# Reading a binder interface: a BON domain and the helices that meet it

## The site and the starting design

A methionine gives this site its character. It sits among the helical residues of the target, a BON domain-containing protein from an Armatimonadota bacterium, and its long, flexible, nonpolar side chain offers a binder something greasy to cover. Everything reported here, shapes and binding outcomes alike, is computed from models of the two proteins together; nothing has been measured.

Target sequence: MGGGPVTVQDEVLAAMVRNAIARDKRISGLAIAVRVAHGEVMLKGVVDDEGQLELARLVAGGVHGVRSVNTDELRIRGDGEADDPDSGEDAQ

Starting binder sequence: SFEIYLKYLTEEDLKFIISAAENIPIDSPRIIRLAGEYIARLIAERAGGNLPGGVSEEELAERLVEVLSSKEARKEFKRDVERILKEVEAQ

Modelled complex:
């Protein structure tokens, strides 16, 4: 079951977010996929560190018309190494 | 100029247009067309379907596409939208 319908505004927002990311030299080399539905941006891909993840969130969220940015599908390269031990290890 | 059309728009609509002018690449004709059509539709909806000067929604969209496709025209258009936004915010 998909979310609500994608609108013309959402497609324009997606293009704007993609361009905003492409213009930022600190993250423009990353393959970050952008989807937008009802003003909610979903970013998918791999970044090099938490700084790039947060920058991608800020850049996407800075585009007017964006209601929220979901980075659940952005992974940090090397993340598996930190999570290789038992998943409850950092149950903190 | 687009001022008589832009005056129908809300503050949020105007901010969207400024963001589109800033963020849509000049070399993206499909996205420029979608944006021009969307903006024209917003204006027509706010105006109750009767655009000033008897201009059709389609005609307004084509004029917006033309403006957004030109680096120089887009810069002037963005400046005009920013001026109108300031007037609305000064209410």
């Amino acid at each position: 079951m998909g979310g609500g319908p994608v609108t013309v505004q959402d497609e324009v927002l997606a293009a704007m977010v993609r361009n905003a990311i492409a213009r930022d030299k600190r993250i423009s080399g990353l393959a970050i996929a952008v989807r937008v539905a009802h003003g909610e941006v979903m970013l998918k891909g791999v970044v090099d560190d938490e700084g790039q993840l947060e920058l991608a969130r800020l850049v996407a969220g800075g585009v007017h018309g964006v209601r929220s940015v979901n980075t659940d599908e952005l992974r940090i390269r090397g993340d598996g190494e930190a999570d290789d031990p038992d998943s409850g290890e950092d149950a903190q | 100029s687009f001022e008589i059309y832009l005056k129908y728009l809300t503050e949020e609509d105007l901010k969207f247009i400024i963001s589109a002018a800033e963020n849509i690449p000049i070399d993206s004709p499909r996205i420029i067309r979608l944006a021009g059509e969307y903006i024209a539709r917003l204006i027509a909806e706010r105006a109750g379907g009767n655009l000033p000067g008897g201009v059709s929604e389609e005609e307004l969209a084509e004029r917006l596409v033309e403006v957004l496709s030109s680096k120089e025209a887009r810069k002037e258009f963005k400046r005009d939208v920013e001026r109108i936004l300031k007037e609305v915010e000064a209410q």

The methionine is the target's M16. Around it lie other helical residues, from V8 to R23, and two loop residues, V63 and H64. The binder, a small protein of 91 residues, meets them mainly with its helices 2 and 3.

In the starting model, the binder's F16, A20, N23 and I24 all touch M16. At one edge, the side chains of E12 and S19 hydrogen-bond to H64, and K15 rests against it. Along helix 3, R30 forms a salt bridge with the target's E11, I31 meets A15, L34 meets V8 and E11, A35 meets V12, and Y38 hydrogen-bonds to Q9. Near the loop after helix 2, the backbones of E22 and N23 hydrogen-bond to R23 and N19, and P25 touches N19.

## Helix 2 against M16 and H64

Step 1 combines the mutations S19H, E37A and V81T. The modelled interaction gets weaker, so the best design so far is still the starting one. S19 holds the backbone of H64 through its side chain, while E37 and V81 have no steady contact with the target. The model gives no trustworthy placement for the changed binder, so its new contacts can't be read, and the loss can't be assigned to one mutation.

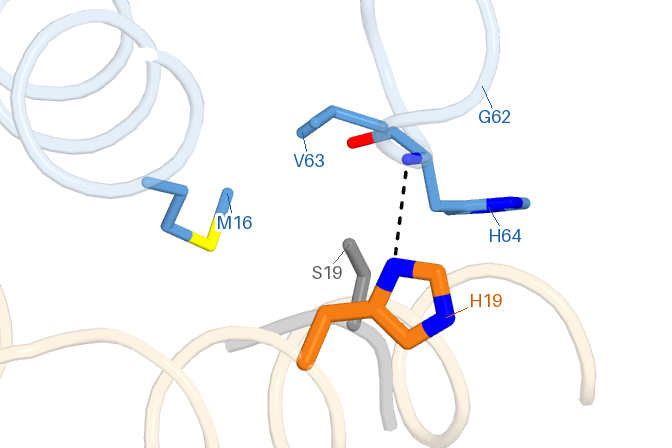
Close-up of S19H with the target's M16, G62, V63 and H64; the old side chain is gray, the new one orange and the target's residues blue. Dashes in these pictures mark polar contacts in a single prediction; a bond that most other predictions lack is treated as absent in the text.

Step 2 pairs S19H with A21L. This is a much poorer predicted binder than the best design so far, which is kept. A21 sits on helix 2 without steadily touching the target, and again the placement is too uncertain to show what replaces the old contacts. The cause stays open.

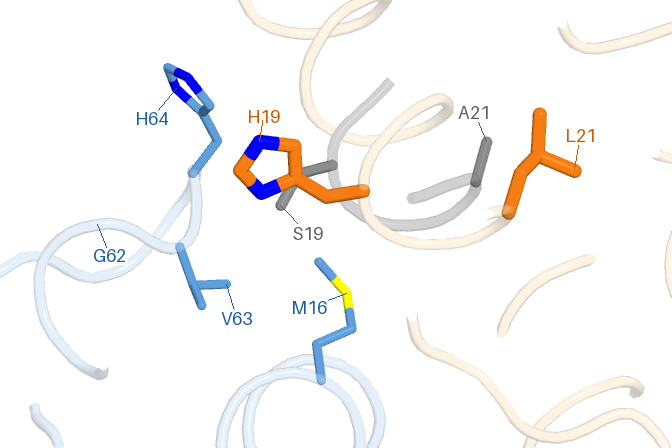
Close-up of S19H and A21L, with the target's M16, G62, V63 and H64.

Step 3 makes three mutations at the interface: F16Y, N23Q and A35R. Together they are predicted to diminish binding greatly, and none is kept. In the starting model, F16 covers Q9, L13 and M16, N23 touches M16, and the small A35 sits against the target's V12. No reliable new pose emerges. One plausible contributor is A35R, which puts a long, charged side chain where a small one met a nonpolar valine, but the three mutations aren't separated.

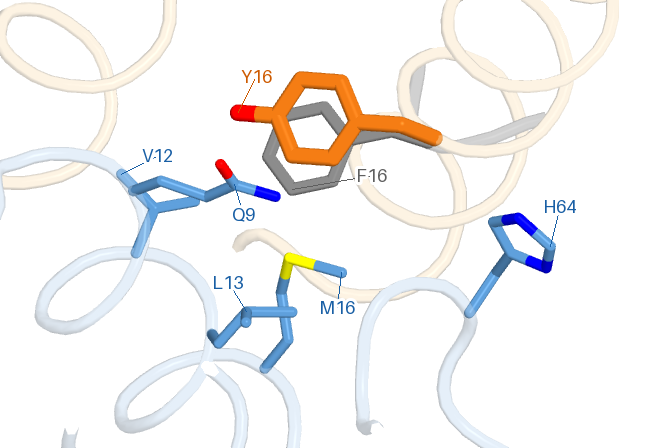
Close-up of F16Y, laid onto the earlier design's pose, with the target's Q9, V12, L13, M16 and H64.

Step 4 tries F16L, R30H and L34F. The result scores far below the best design so far, which remains unchanged. The mutations alter the aromatic contact with M16, the salt bridge to E11 and the leucine beside V8. The new placement is once more unreliable. Histidine usually carries less positive charge than arginine, so a weaker pairing with E11 may play a part.

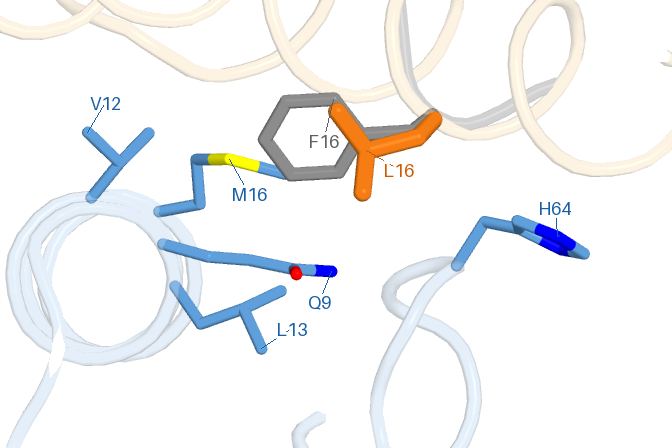
Close-up of F16L, laid onto the earlier design's pose, with the target's Q9, V12, L13, M16 and H64.

## Position 23 and its neighbors

Step 5 brings N23L and R41H. The pair is predicted to boost binding by a large margin, and both mutations are carried forward. The old N23 touched only M16 with its side chain; L23 reaches M16, A20, R23 and V63, and its backbone keeps the hydrogen bond to N19. A nonpolar leucine probably suits this largely nonpolar surface better than a polar asparagine. Position 41 has no steady target contact before or after, so L23 is the likelier source of the gain, though it isn't tested alone.

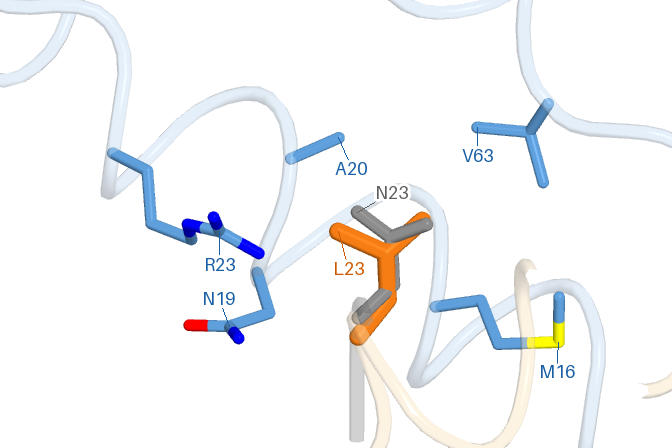
Close-up of N23L with the target's M16, N19, A20, R23 and V63.

Step 6 tests K15N with I31F. Binding is computed to be far less favorable, and the best design so far stands. N15 still touches H64. F31 keeps its contact with A15 but loses the one with V12, while F16 gains V12 and Y38 gains V8. The bulk of phenylalanine may fit poorly on helix 3, but the contacts alone don't account for so large a drop.

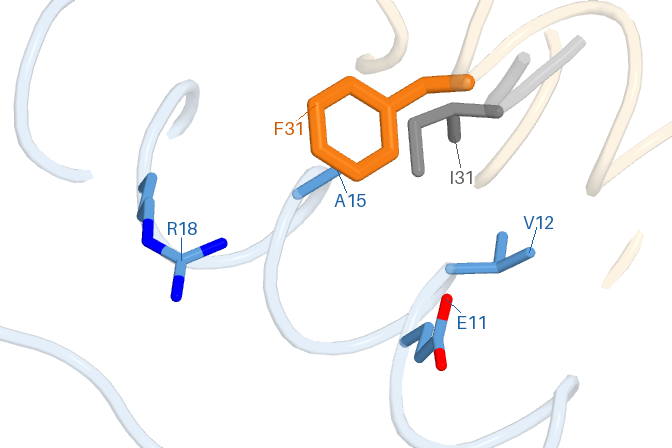
Close-up of I31F with the target's E11, V12, A15 and R18.

Step 7 combines E12N, F16Y and L23G. The modelled interaction gets much weaker, and none of the three is kept. E12, which only grazes H64 in the current best, loses even that as asparagine. Y16 gains a hydrogen bond to Q9 but gives up L13 and M16. G23 keeps the backbone hydrogen bond to N19, yet all four of the leucine's side-chain contacts vanish, and A20 loses M16 as well. Glycine has no side chain to cover this surface, which probably contributes to the loss.

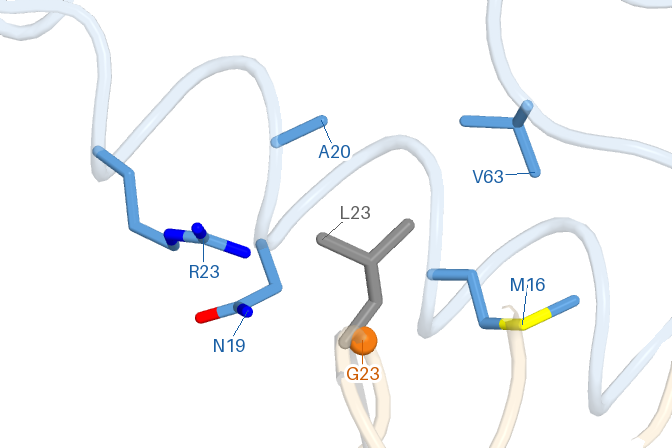
Close-up of L23G with the target's M16, N19, A20, R23 and V63.

## The loop and helix 3

Step 8 changes P25V, R30K and Y38H. Compared with the best design so far, which is retained, this is a far poorer predicted binder. V25 makes only a faint contact with N19, where proline sat firmly. K30 preserves the salt bridge with E11. H38 still lies against Q9 but no longer hydrogen-bonds to it. That lost bond may matter, though the loop mutation shares the blame.

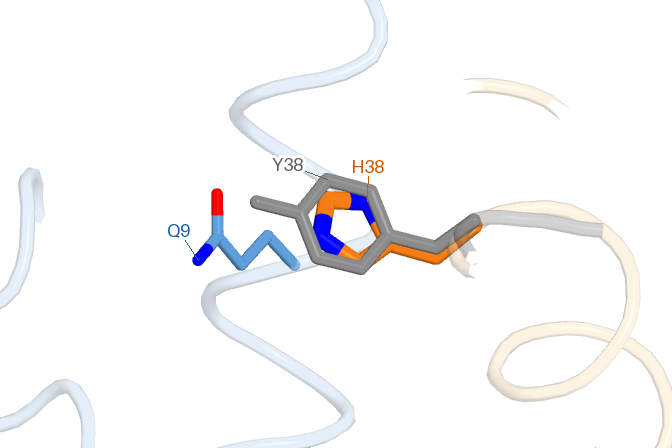
Close-up of Y38H with the target's Q9.

Step 9 makes the mutations I24V, V55I and V81T. The new design scores above the best design so far, a plain gain, and all three are carried forward. I24 had only light contact with V12 and M16; V24 settles more firmly against M16, and the neighboring P25 gains A15. Positions 55 and 81 don't steadily touch the target in either version. The smaller valine may let the loop sit better, but no variant isolates it.

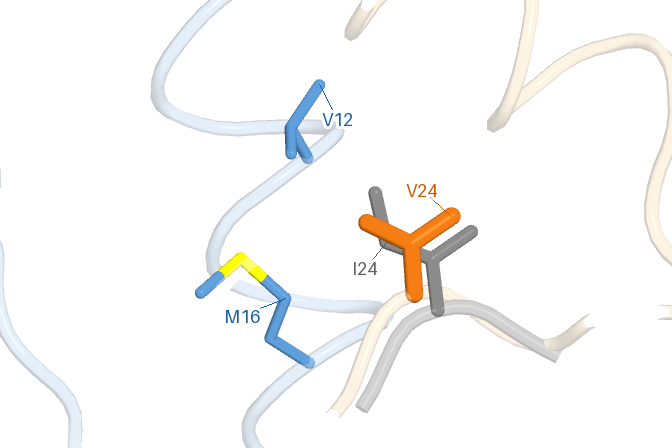
Close-up of I24V with the target's V12 and M16.

## From the H64 edge back to M16

Step 10 returns to S19H, now with D27E and V67I. Predicted binding is about unchanged, so the best design so far stays. This time the pose is readable: H19 keeps the hydrogen bond to the backbone of H64 and adds contact with V63. Positions 27 and 67 touch nothing on the target. Elsewhere, F16 gains V8 and H64 but loses L13, L23 gains N19, A20 loses M16 and L34 loses V8. These gains and losses may roughly cancel.

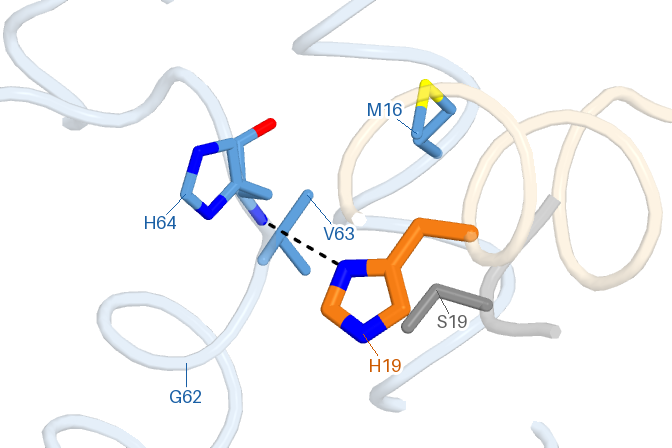
Close-up of S19H, from the set with D27E and V67I, with the target's M16, G62, V63 and H64.

Step 11 introduces A20I, L23I and L34R. The set is predicted to diminish binding severely, and it is dropped. It alters the small A20 beside M16, the broad contact of L23, and L34 next to V8 and E11. No dependable pose shows what follows. Isoleucine is bulkier than alanine, so crowding at position 20 is one possible reason among several.

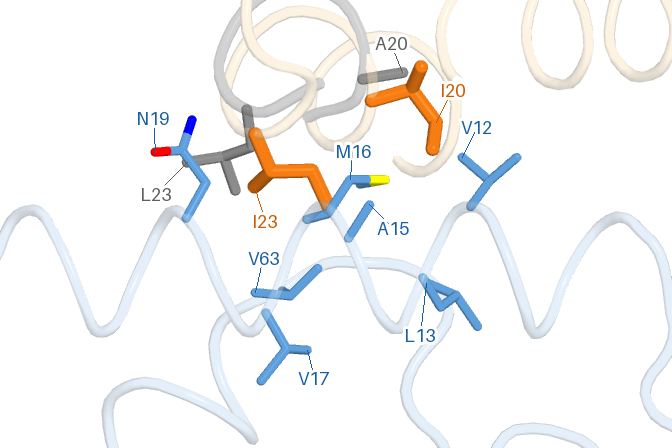
Close-up of L23I and A20I, laid onto the earlier design's pose, with the target's V12, L13, A15, M16, V17, N19 and V63.

Step 12 pairs S19H with L68F. It is neither a better nor a poorer predicted binder, and the best design so far is kept. H19 again holds the backbone of H64 and touches V63, while position 68 has no steady target contact in either form. The extra touch on V63 brings no visible benefit.

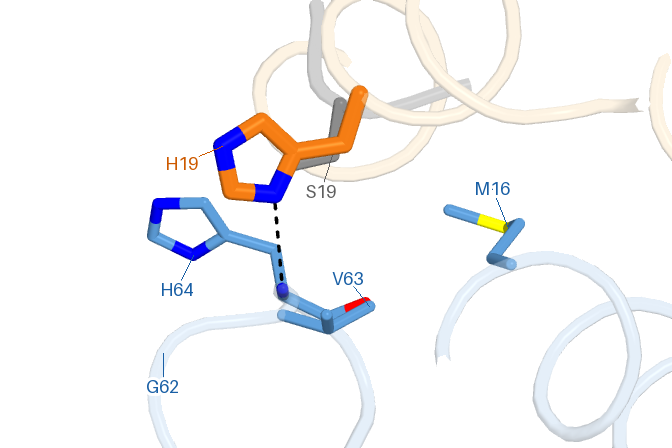
Close-up of S19H, from the pair with L68F, with the target's M16, G62, V63 and H64.

Step 13 applies K15E and L23N, the latter restoring the starting residue. Binding is computed to be much less favorable, and neither mutation is retained. E15 still touches H64. N23 keeps M16 and the backbone hydrogen bond to N19, and gains a hydrogen bond to R23, but loses A20 and V63. P25 gains N19, while A20 loses M16. The polar asparagine probably covers the nonpolar surface less well, though the charge reversal at position 15 could also contribute.

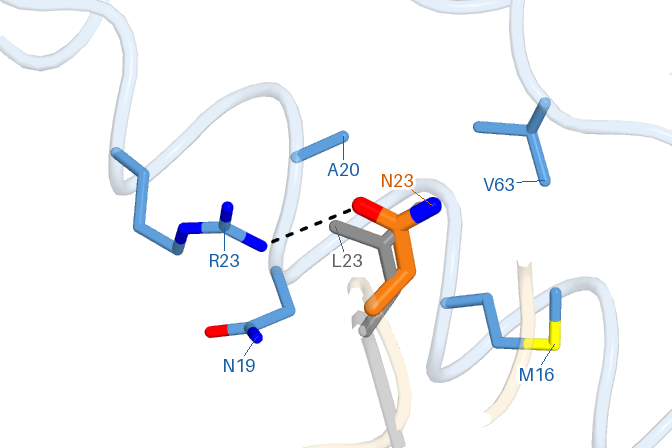
Close-up of L23N with the target's M16, N19, A20, R23 and V63.

## Beyond the contact surface, and H64 again

Step 14 makes two mild mutations on helix 5, K75R and I84V. The prediction hardly moves, and the best design so far remains. Neither position touches the target. P25 gains N19 and Y38 gains V8 in the model, without a matching gain in predicted binding.

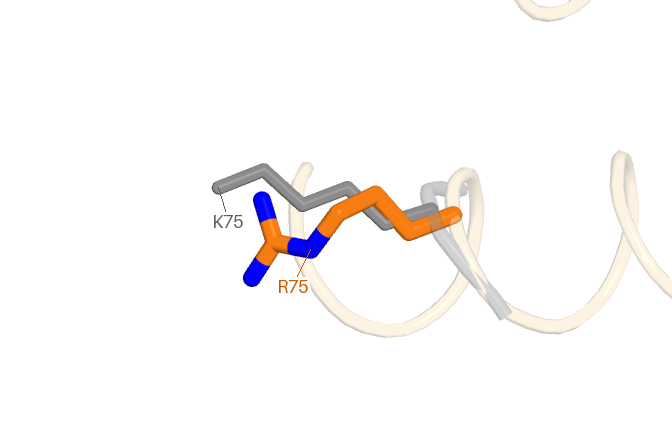
Close-up of K75R, with no target residue close enough to be drawn.

Step 15 combines D27E, I84V and K86R. It scores level with the best design so far, which is again kept. All three positions lie away from the target, and each swap preserves the general character of the side chain, consistent with the small effect.

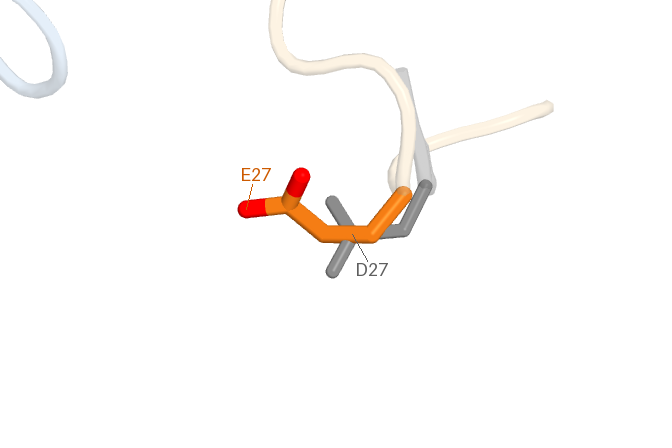
Close-up of D27E, with no target residue close enough to be drawn.

Step 16 tests S19N and L34H. Predicted binding is essentially the same, and the mutations aren't carried forward. The binder's new N19 keeps the hydrogen bond to the backbone of H64. H34 trades V8 for a hydrogen bond to Q9 and still touches E11. F16 gains V8 and H64 but loses L13, I31 gains E11, A20 loses M16 and A35 loses V12. The new polar contact may offset the lost nonpolar ones.

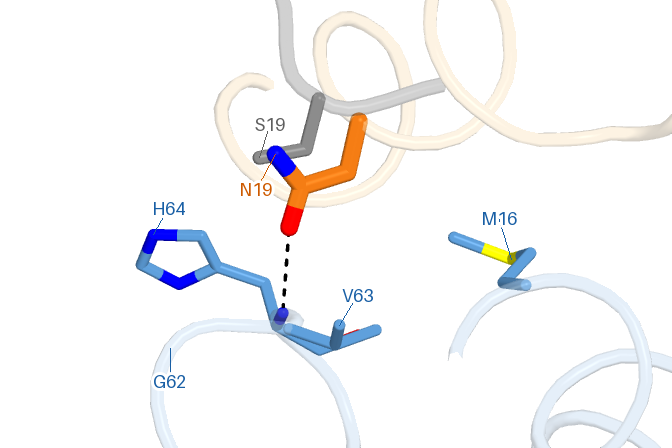
Close-up of S19N with the target's M16, G62, V63 and H64.

## The assembled interface

The overall best is the design from step 9, which carries N23L, R41H, I24V, V55I and V81T. It is predicted to bind far better than the starting design.

Best binder sequence: SFEIYLKYLTEEDLKFIISAAELVPIDSPRIIRLAGEYIAHLIAERAGGNLPGGISEEELAERLVEVLSSKEARKEFKRDTERILKEVEAQ

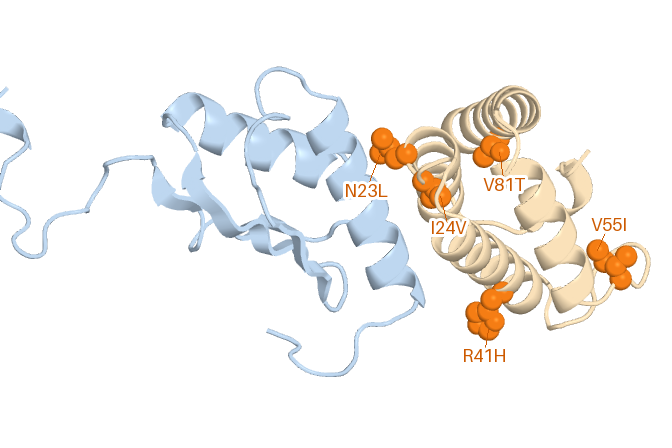
The whole final complex, with the target in pale blue, the binder in pale orange, and the side chains that differ from the start as orange spheres.

## What this target wants from a binder

The predictions favor a nonpolar patch over M16 and its neighbors, framed by a few polar contacts. Position 23 carries the clearest lesson: leucine is favored, and the sets that replace it with glycine, isoleucine or asparagine all fall far behind, though always alongside other mutations. At 24, valine appears in a favorable set.

Phenylalanine at 16 and alanine at 20 are the safer choices beside M16; both tyrosine and leucine at 16 appear only in sets that lose heavily. On helix 3, the predictions favor keeping isoleucine at 31 and a small alanine at 35, with the same doubt about shared blame. Position 34 is less strict: histidine is tolerated alongside S19N, while phenylalanine and arginine occur in losing sets.

For the polar frame, a positive charge at 30 suits E11, although keeping the salt bridge with lysine doesn't rescue its set. Tyrosine at 38 offers Q9 both contact and a hydrogen bond. At 19, a side chain that can hydrogen-bond to the backbone of H64 is enough: serine, asparagine and histidine come out alike in the improved design, despite histidine's poor showing in earlier sets. Lysine at 15 and proline at 25 are best left alone until tested singly.

Avoid trading nonpolar cover around M16 for polarity or empty space, and don't expect much from mild swaps far from the target. Above all, count contacts with caution: several designs gain some and still come out no better, or far worse.